# Fitting a minibinder to a bacterial adhesin

How does a small protein grip a surface that is both charged and greasy? This site on an adhesin from Enterobacterales sets lysines and an arginine alongside a loop of leucine, valine and proline. A binder has to displace water from both kinds of surface, and whatever it offers in return must repay that cost.

The target, which may be one domain of the adhesin: MLAGIILPGKKVPNVSTGIISESVAFSTKQLDKKFKHAADFDVTTTRKNGDTIAEYQTAIKSHLDNKTTYEHGTYLLVPESKVFFNPQTNNVVVVDKSGNFVSGWKLDPQTKQYENFINNGTLR

The starting binder, 64 residues long: MNNFEDFDEDEINSKYSKRFDEVDEKIYEELKELEKSGGLSREEIRKIYQKYYNELFKEIKKQQ

A model of the two together, with the target as the first chain:
């Protein structure tokens, strides 16, 4: 049975579910703290509760599992962190060295921050 | 580790963005000089950025 598909006998769609999101630990406390960025990931509700925090977590997992998302650089506020960047959306998701979700947001390509990140992998 | 957790990405990208841009200019000059001696690995470049950013974080924190 294909994941996410009700129809029997169908293969999983060409979109991979991504192994990266399965290796990332999400805490409700951190998702709550960073919910201010949820709109960057198309979670448009302003109401914060258990259901909308779960929607945010799902949106972050979708970013991590998106086939155009790739690992690039480090968020220098969190040493040894990994950054997962999607060049189609300009979204980043940051995971610390222990595998915990830290944050995610949309980069502004008109900033020095974006230029540094793209060129050197040094996110701030 | 300093108290980097006291700052979040919004503060870095708005309130302190200009100060970080100024530090980036100093970093670019250092990288240019080191490149004359031979190429730098990505790890070496990251360590240089981390050094300068750590110092700037300390300075900003001290003024709060």

Every structure and outcome here comes from a structure prediction model, and none has been tested in the laboratory. Each step mutates the running best, the most favorable binder so far, and is judged against it.

## The two helices

Step 1. What happens if we mutate phenylalanine 20 to glutamate, arginine 46 to tyrosine and glutamine 50 to valine? These rest on target Arg124, Thr74 and Leu76 respectively, and the glutamine also hydrogen bonds to the Leu76 backbone.

Prediction: The combination is expected to hurt. The model no longer places the binder reliably, and we cannot tell which mutation is responsible. We keep the starting design.

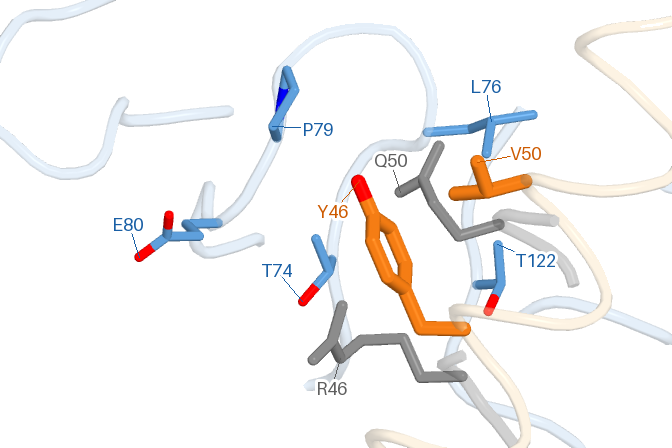
Arginine 46 to tyrosine and glutamine 50 to valine near target Thr74 and Leu76, with old side chains gray, new ones orange and target residues blue. Each close-up shows one of several predicted models, with close polar atoms joined by dashes; the text counts only contacts that most of the models share.

Step 2. Binder Tyr28 hydrogen bonds to target Asn116. What would you expect from tyrosine 28 to glutamate?

Prediction: Predicted binding is improved, and Glu28 joins the running best. It forms a salt bridge with target Lys112, suggesting that a charge pair suits this spot better than the neutral hydrogen bond.

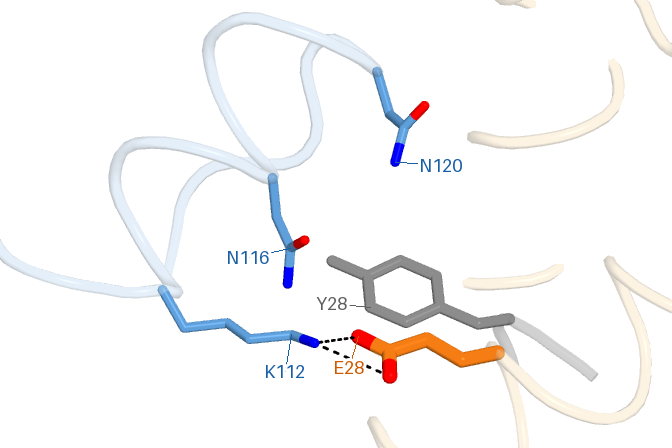
Tyrosine 28 to glutamate, with target Lys112 and Asn116.

Step 3. Binder Tyr53 lies against target Leu76 and Arg124 and hydrogen bonds to the arginine. How does tyrosine 53 to tryptophan fare?

Prediction: It is predicted to be strongly deleterious and is discarded. No convincing complex emerges. Tryptophan lacks the hydroxyl, and its larger ring may not fit.

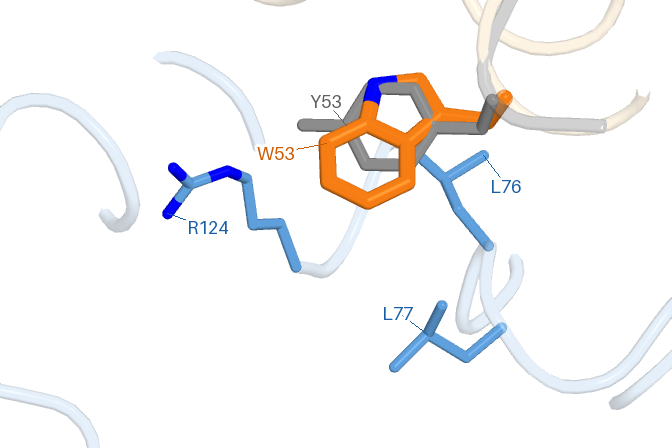
Tyrosine 53 to tryptophan beside target Leu76, Leu77 and Arg124.

Step 4. What about phenylalanine 20 to glutamine, replacing the ring that rests on target Arg124?

Prediction: This is a much poorer predicted binder, so Phe20 stays. The binding geometry becomes uncertain. Arginine has a hydrocarbon stem and a flat face, which may favor a nonpolar neighbor over an amide.

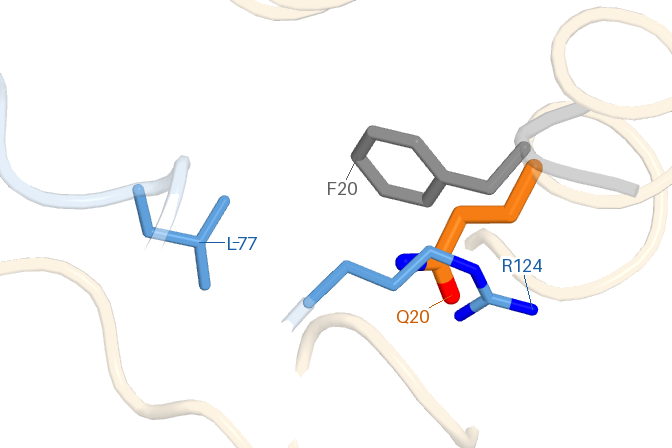
Phenylalanine 20 to glutamine near target Leu77 and Arg124.

## The acidic residues

Step 5. Suppose we mutate phenylalanine 7 to arginine, glutamate 9 to lysine and glutamate 28 to lysine. The phenylalanine has no steady partner, while the glutamates pair with target Lys34 and Lys112 respectively. What follows?

Prediction: The set is expected to reduce affinity and is dropped. The binder shifts: Arg7 grazes target Lys34, Lys9 meets target Trp105, and Lys28 finds no lasting contact. Binder Asp6 gains a salt bridge to target Lys33, while Asp10 loses its bridge to target Lys36. Repulsion between like charges is a plausible cause.

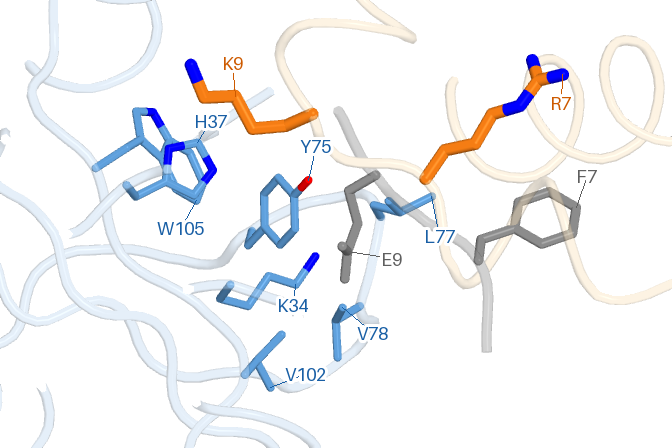
Glutamate 9 to lysine and phenylalanine 7 to arginine, with target Lys34 and Trp105.

Step 6. Binder Asp24 forms a salt bridge with target Arg124. What does aspartate 24 to asparagine do, keeping the shape without the charge?

Prediction: Predicted binding is reduced, and Asp24 stays. Asparagine only brushes the arginine, and binder Asp21 loses its own bridge to it, although binder Glu5 gains a backbone hydrogen bond with target Lys33. The aspartates may hold the arginine cooperatively.

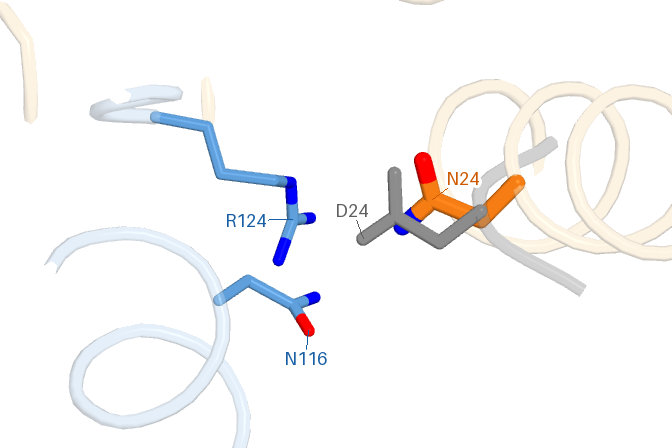
Aspartate 24 to asparagine beside target Asn116 and Arg124.

Step 7. In the loop before the binder's first helix, Asp8 pairs with target Lys36. What comes of aspartate 8 to alanine?

Prediction: It is expected to hurt badly and is left behind. The model cannot settle on a bound arrangement, which suggests that this carboxylate helps tether the loop to the target's lysines.

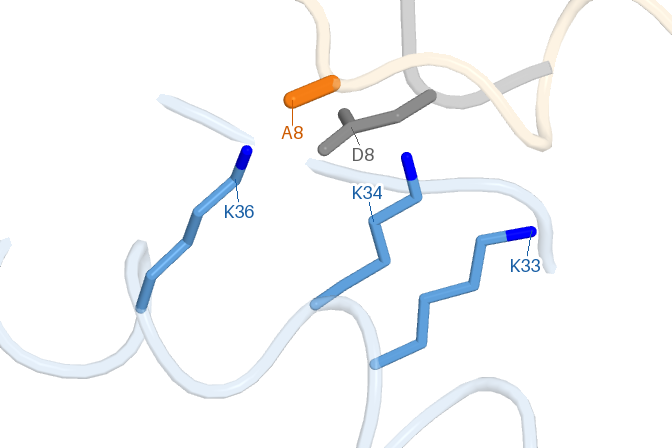
Aspartate 8 to alanine near target Lys33, Lys34 and Lys36.

Step 8. Binder Asp10 also pairs with target Lys36. How about aspartate 10 to glutamate, the same charge on a longer arm?

Prediction: The mutation is predicted to be deleterious, so we keep Asp10. Glutamate loses the salt bridge and just reaches target His37. The extra carbon probably puts the charge out of register.

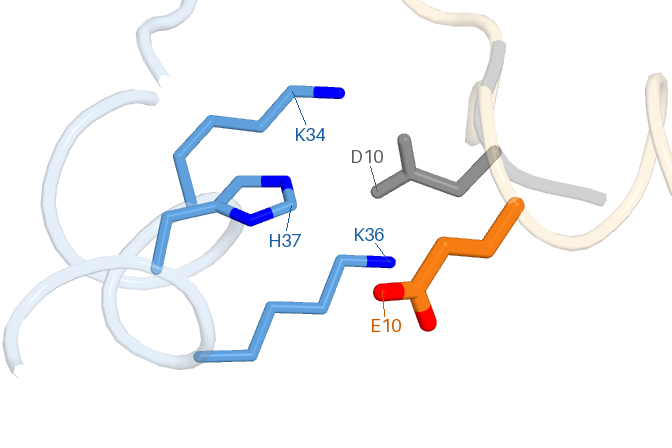
Aspartate 10 to glutamate, with target Lys34, Lys36 and His37.

Step 9. What if we mutate aspartate 24 to tryptophan, trading its salt bridge with target Arg124 for an aromatic ring?

Prediction: Predicted binding is sharply reduced, and the running best stands. The binder has no dependable placement. Rings can stack on arginine, but this result and the asparagine both point to a preference for negative charge here.

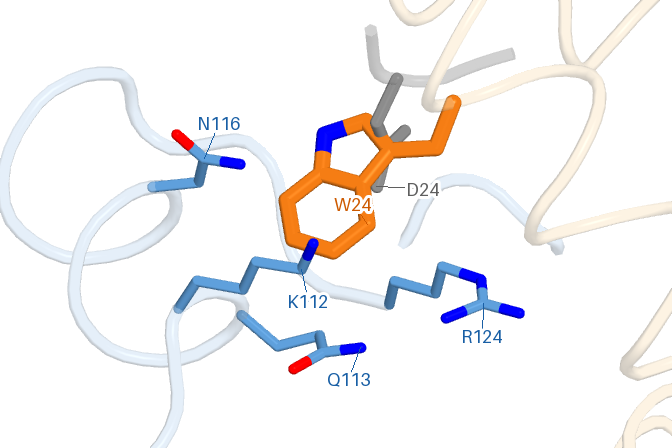
Aspartate 24 to tryptophan among target Lys112, Gln113, Asn116 and Arg124.

## The second helix and its neighbors

Step 10. Binder Ile45 sits against target Asn120. What would isoleucine 45 to tyrosine bring?

Prediction: The result is a poorer predicted binder, and Ile45 remains. Tyrosine touches the same asparagine, so the contacts do not explain the loss.

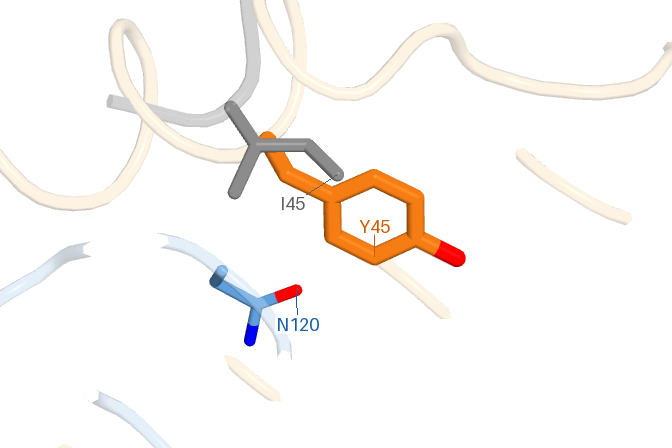
Isoleucine 45 to tyrosine beside target Asn120.

Step 11. Binder Glu9 pairs with target Lys34, Arg46 now only skims target Thr74 and Thr122, and Gln50 touches target Leu76 and Pro79, hydrogen bonding to the leucine's backbone. What follows from glutamate 9 to arginine, arginine 46 to tyrosine and glutamine 50 to asparagine?

Prediction: Together they are expected to reduce affinity greatly, and none is kept. Arg9 lies on target Tyr75 and Trp105 and hydrogen bonds to the Arg124 backbone. Tyr46 covers target Thr74 and Leu76, while Asn50 has no stable partner. The new contacts apparently cannot repay the lost ones, though no single mutation can be blamed.

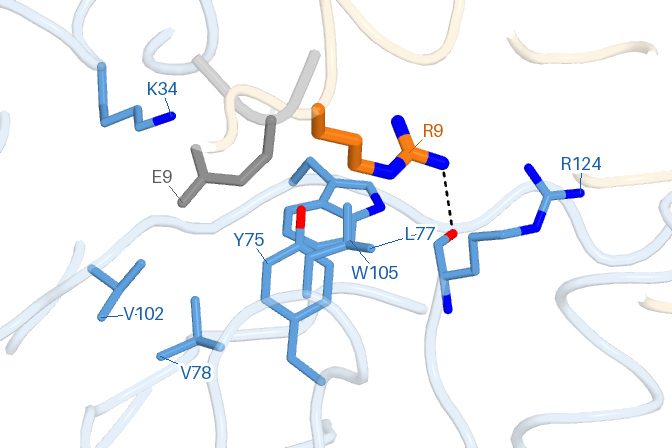
Glutamate 9 to arginine, with target Lys34, Tyr75, Trp105 and Arg124.

Step 12. Binder Phe20 and Tyr53 both contact target Arg124, the tyrosine also meets target Leu76, and Arg46 grazes target Thr74 and Thr122. How do phenylalanine 20 to methionine, arginine 46 to methionine and tyrosine 53 to valine fare?

Prediction: The trio is predicted to be highly deleterious and is set aside. No reliable complex is found. Losing Tyr53 is a reasonable suspect given step 3, but its effect is not isolated.

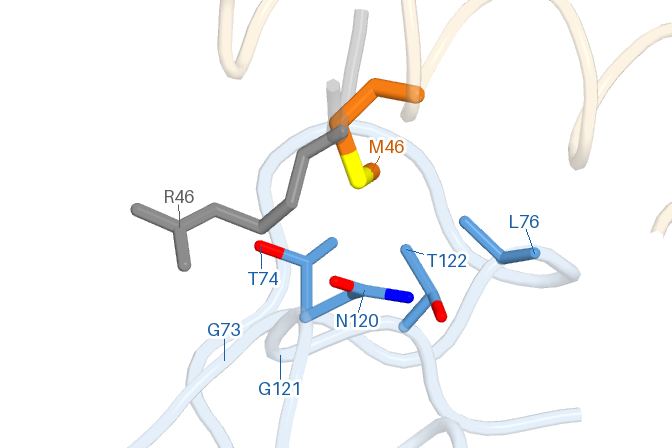
Arginine 46 to methionine near target Gly73, Thr74 and Thr122.

Step 13. Binder Tyr49 nestles against target Leu76 and Thr122. What do you make of tyrosine 49 to histidine?

Prediction: This is a far poorer predicted binder, so Tyr49 stays. Where the binder sits becomes unclear. A smaller, more polar ring probably covers the leucine less well.

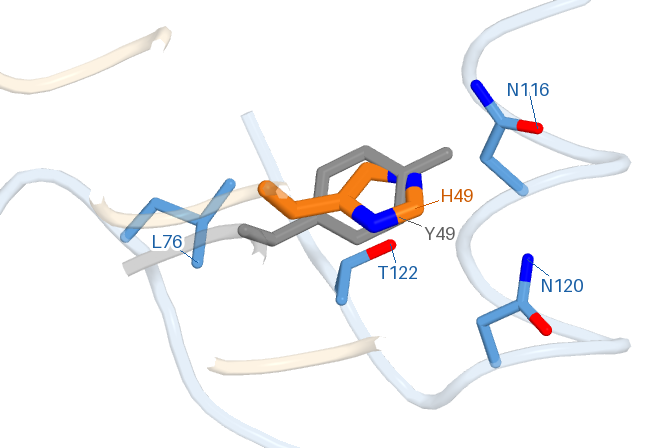
Tyrosine 49 to histidine beside target Leu76 and Thr122.

Step 14. Binder Phe57 leans on target Leu77. What do you make of phenylalanine 57 to leucine?

Prediction: It is expected to enhance affinity greatly, and Leu57 enters the running best. Leucine keeps the same partner, but contacts appear elsewhere: binder Asp8 touches target Lys33, Glu9 touches target Val78, and Asp10 pairs with target Lys34. The smaller side chain may let the whole binder seat more closely.

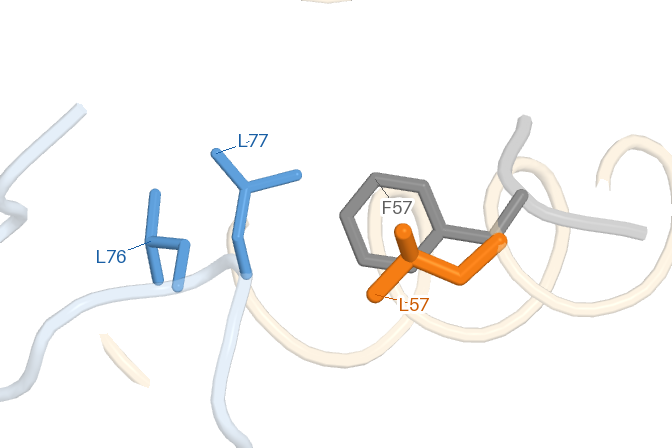
Phenylalanine 57 to leucine beside target Leu76 and Leu77.

Step 15. Back at the ring against target Leu76 and Thr122, how does tyrosine 49 to tryptophan do?

Prediction: It is expected to hurt and is not carried forward. Tryptophan keeps both partners and adds target Asn116, so lost contacts are not the explanation. Taken with histidine, it suggests that tyrosine's size and shape fit best.

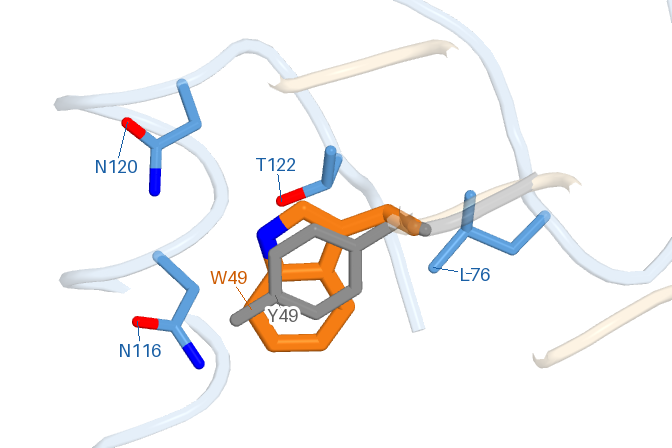
Tyrosine 49 to tryptophan, with target Leu76, Asn116 and Thr122.

## Around the target's nonpolar loop

Step 16. Binder Phe7 now makes a backbone hydrogen bond with target Lys33. Binder Asn13 and Phe20 each contact target Leu77 and Arg124, the asparagine hydrogen bonding to the arginine. What happens with phenylalanine 7 to leucine, asparagine 13 to glutamine and phenylalanine 20 to leucine?

Prediction: The set is predicted to be beneficial, and all three join the running best. Leu7 has no steady contact, Gln13 hydrogen bonds to target Tyr75 while keeping Leu77, and Leu20 stays on target Arg124. Binder Glu9 also gains a hydrogen bond to Tyr75, while Asp10 loses one to target His37. The bonds to Tyr75 may explain the gain, but the credit belongs to the group.

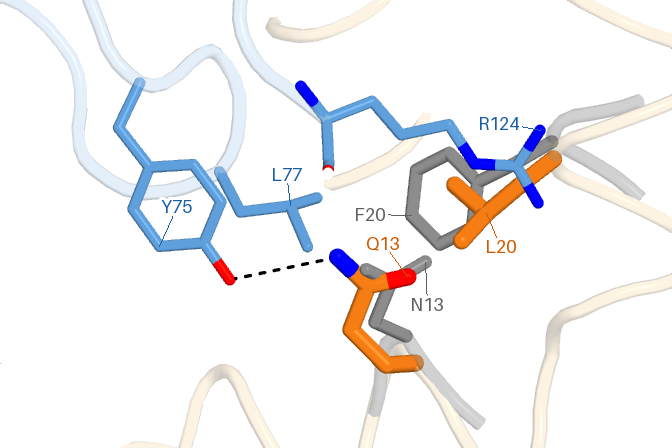
Asparagine 13 to glutamine and phenylalanine 20 to leucine near target Tyr75, Leu77 and Arg124.

Step 17. Binder Glu9 engages target Lys34, Tyr75 and Val78, Ile12 touches target Leu77, and Leu57 touches target Leu77 and Pro79. What about glutamate 9 to isoleucine, isoleucine 12 to leucine and leucine 57 to alanine?

Prediction: Predicted binding is greatly reduced, and we keep none. Ile9 still meets target Tyr75 and Val78 but has no salt bridge or hydrogen bond. Leu12 retains target Leu77, and Ala57 falls out of contact. The losses at positions 9 and 57 could both contribute.

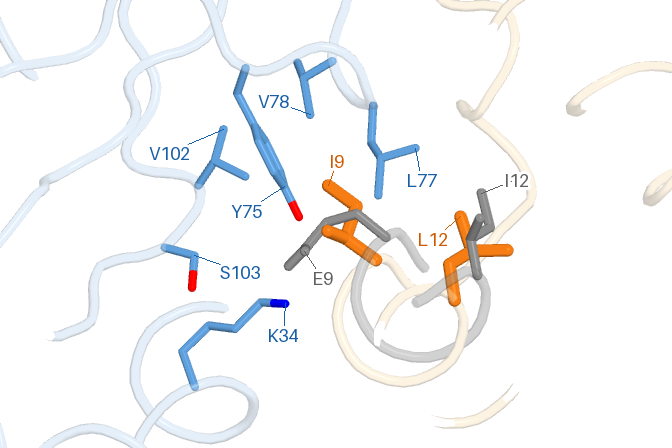
Glutamate 9 to isoleucine and isoleucine 12 to leucine, with target Lys34, Tyr75, Leu77 and Val78.

## Contacts with the target's backbone

Step 18. Early in the second helix, binder Arg42 hydrogen bonds to the backbone of target Asn119 and rests on Asn120. What does arginine 42 to proline do?

Prediction: It is predicted to be neutral, and Arg42 is retained. Proline only brushes the two asparagines. The hydrogen bond seems to add little, and helices often tolerate proline near their start.

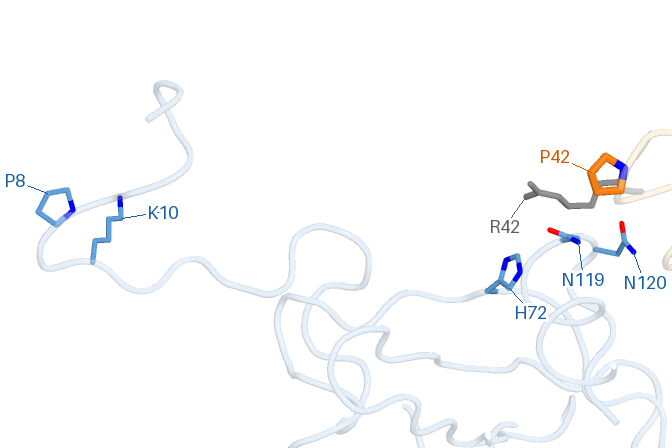
Arginine 42 to proline near target Asn119 and Asn120.

Step 19. Binder Gln50 lies on target Leu76 and hydrogen bonds to its backbone. How does glutamine 50 to valine fare alone?

Prediction: Predicted binding is essentially unchanged, and Gln50 stays. Valine makes only glancing contact with target Thr74 and Leu76, so this hydrogen bond also looks dispensable. That hints that the other mutations caused the loss in step 1, although the binder has changed since.

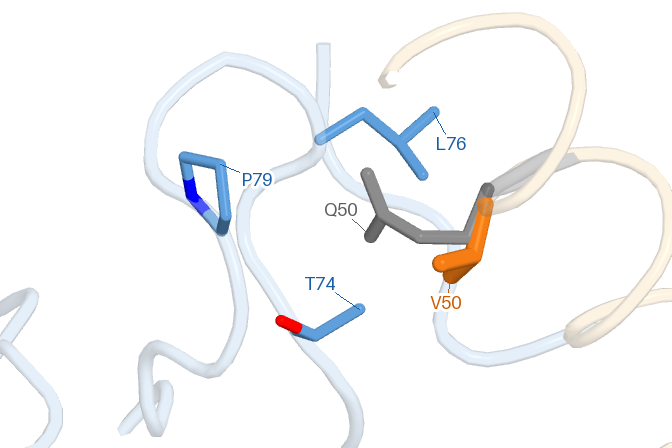
Glutamine 50 to valine beside target Thr74, Leu76 and Pro79.

## The whole interface

The overall best comes from step 16 and carries Leu7, Gln13, Leu20, Glu28 and Leu57. It is a far better predicted binder than the start, with a confidently modelled interface.

Its sequence: MNNFEDLDEDEIQSKYSKRLDEVDEKIEEELKELEKSGGLSREEIRKIYQKYYNELLKEIKKQQ

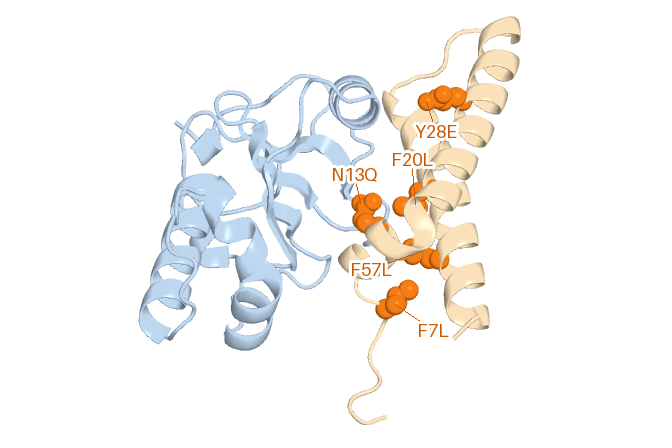
The final complex, with the target pale blue, the binder pale orange and side chains that differ from the start as orange spheres.

So what does this target want? The predictions favor well-placed acids opposite its positive charges: binder Asp8, Glu9 and Asp10 at target Lys33, Lys34 and Lys36, binder Asp21 and Asp24 at target Arg124, and binder Glu28 at target Lys112.

They also favor closely fitted packing, with binder Tyr49 and Tyr53 over target Leu76, and binder Ile12 and Leu57 against target Leu77. Leucine is preferred to phenylalanine at binder position 57, while either serves at position 20, against target Arg124. Binder Glu9 and Gln13 supply hydrogen bonds to target Tyr75, and binder positions 42 and 50 appear more forgiving.

The predictions argue against removing or reversing the binder's interface acids, lengthening Asp10, making position 20 polar, replacing Tyr49 or Tyr53, or putting tyrosine at position 45. At this site, a side chain's fit and the placement of its charge appear to matter more than its bulk.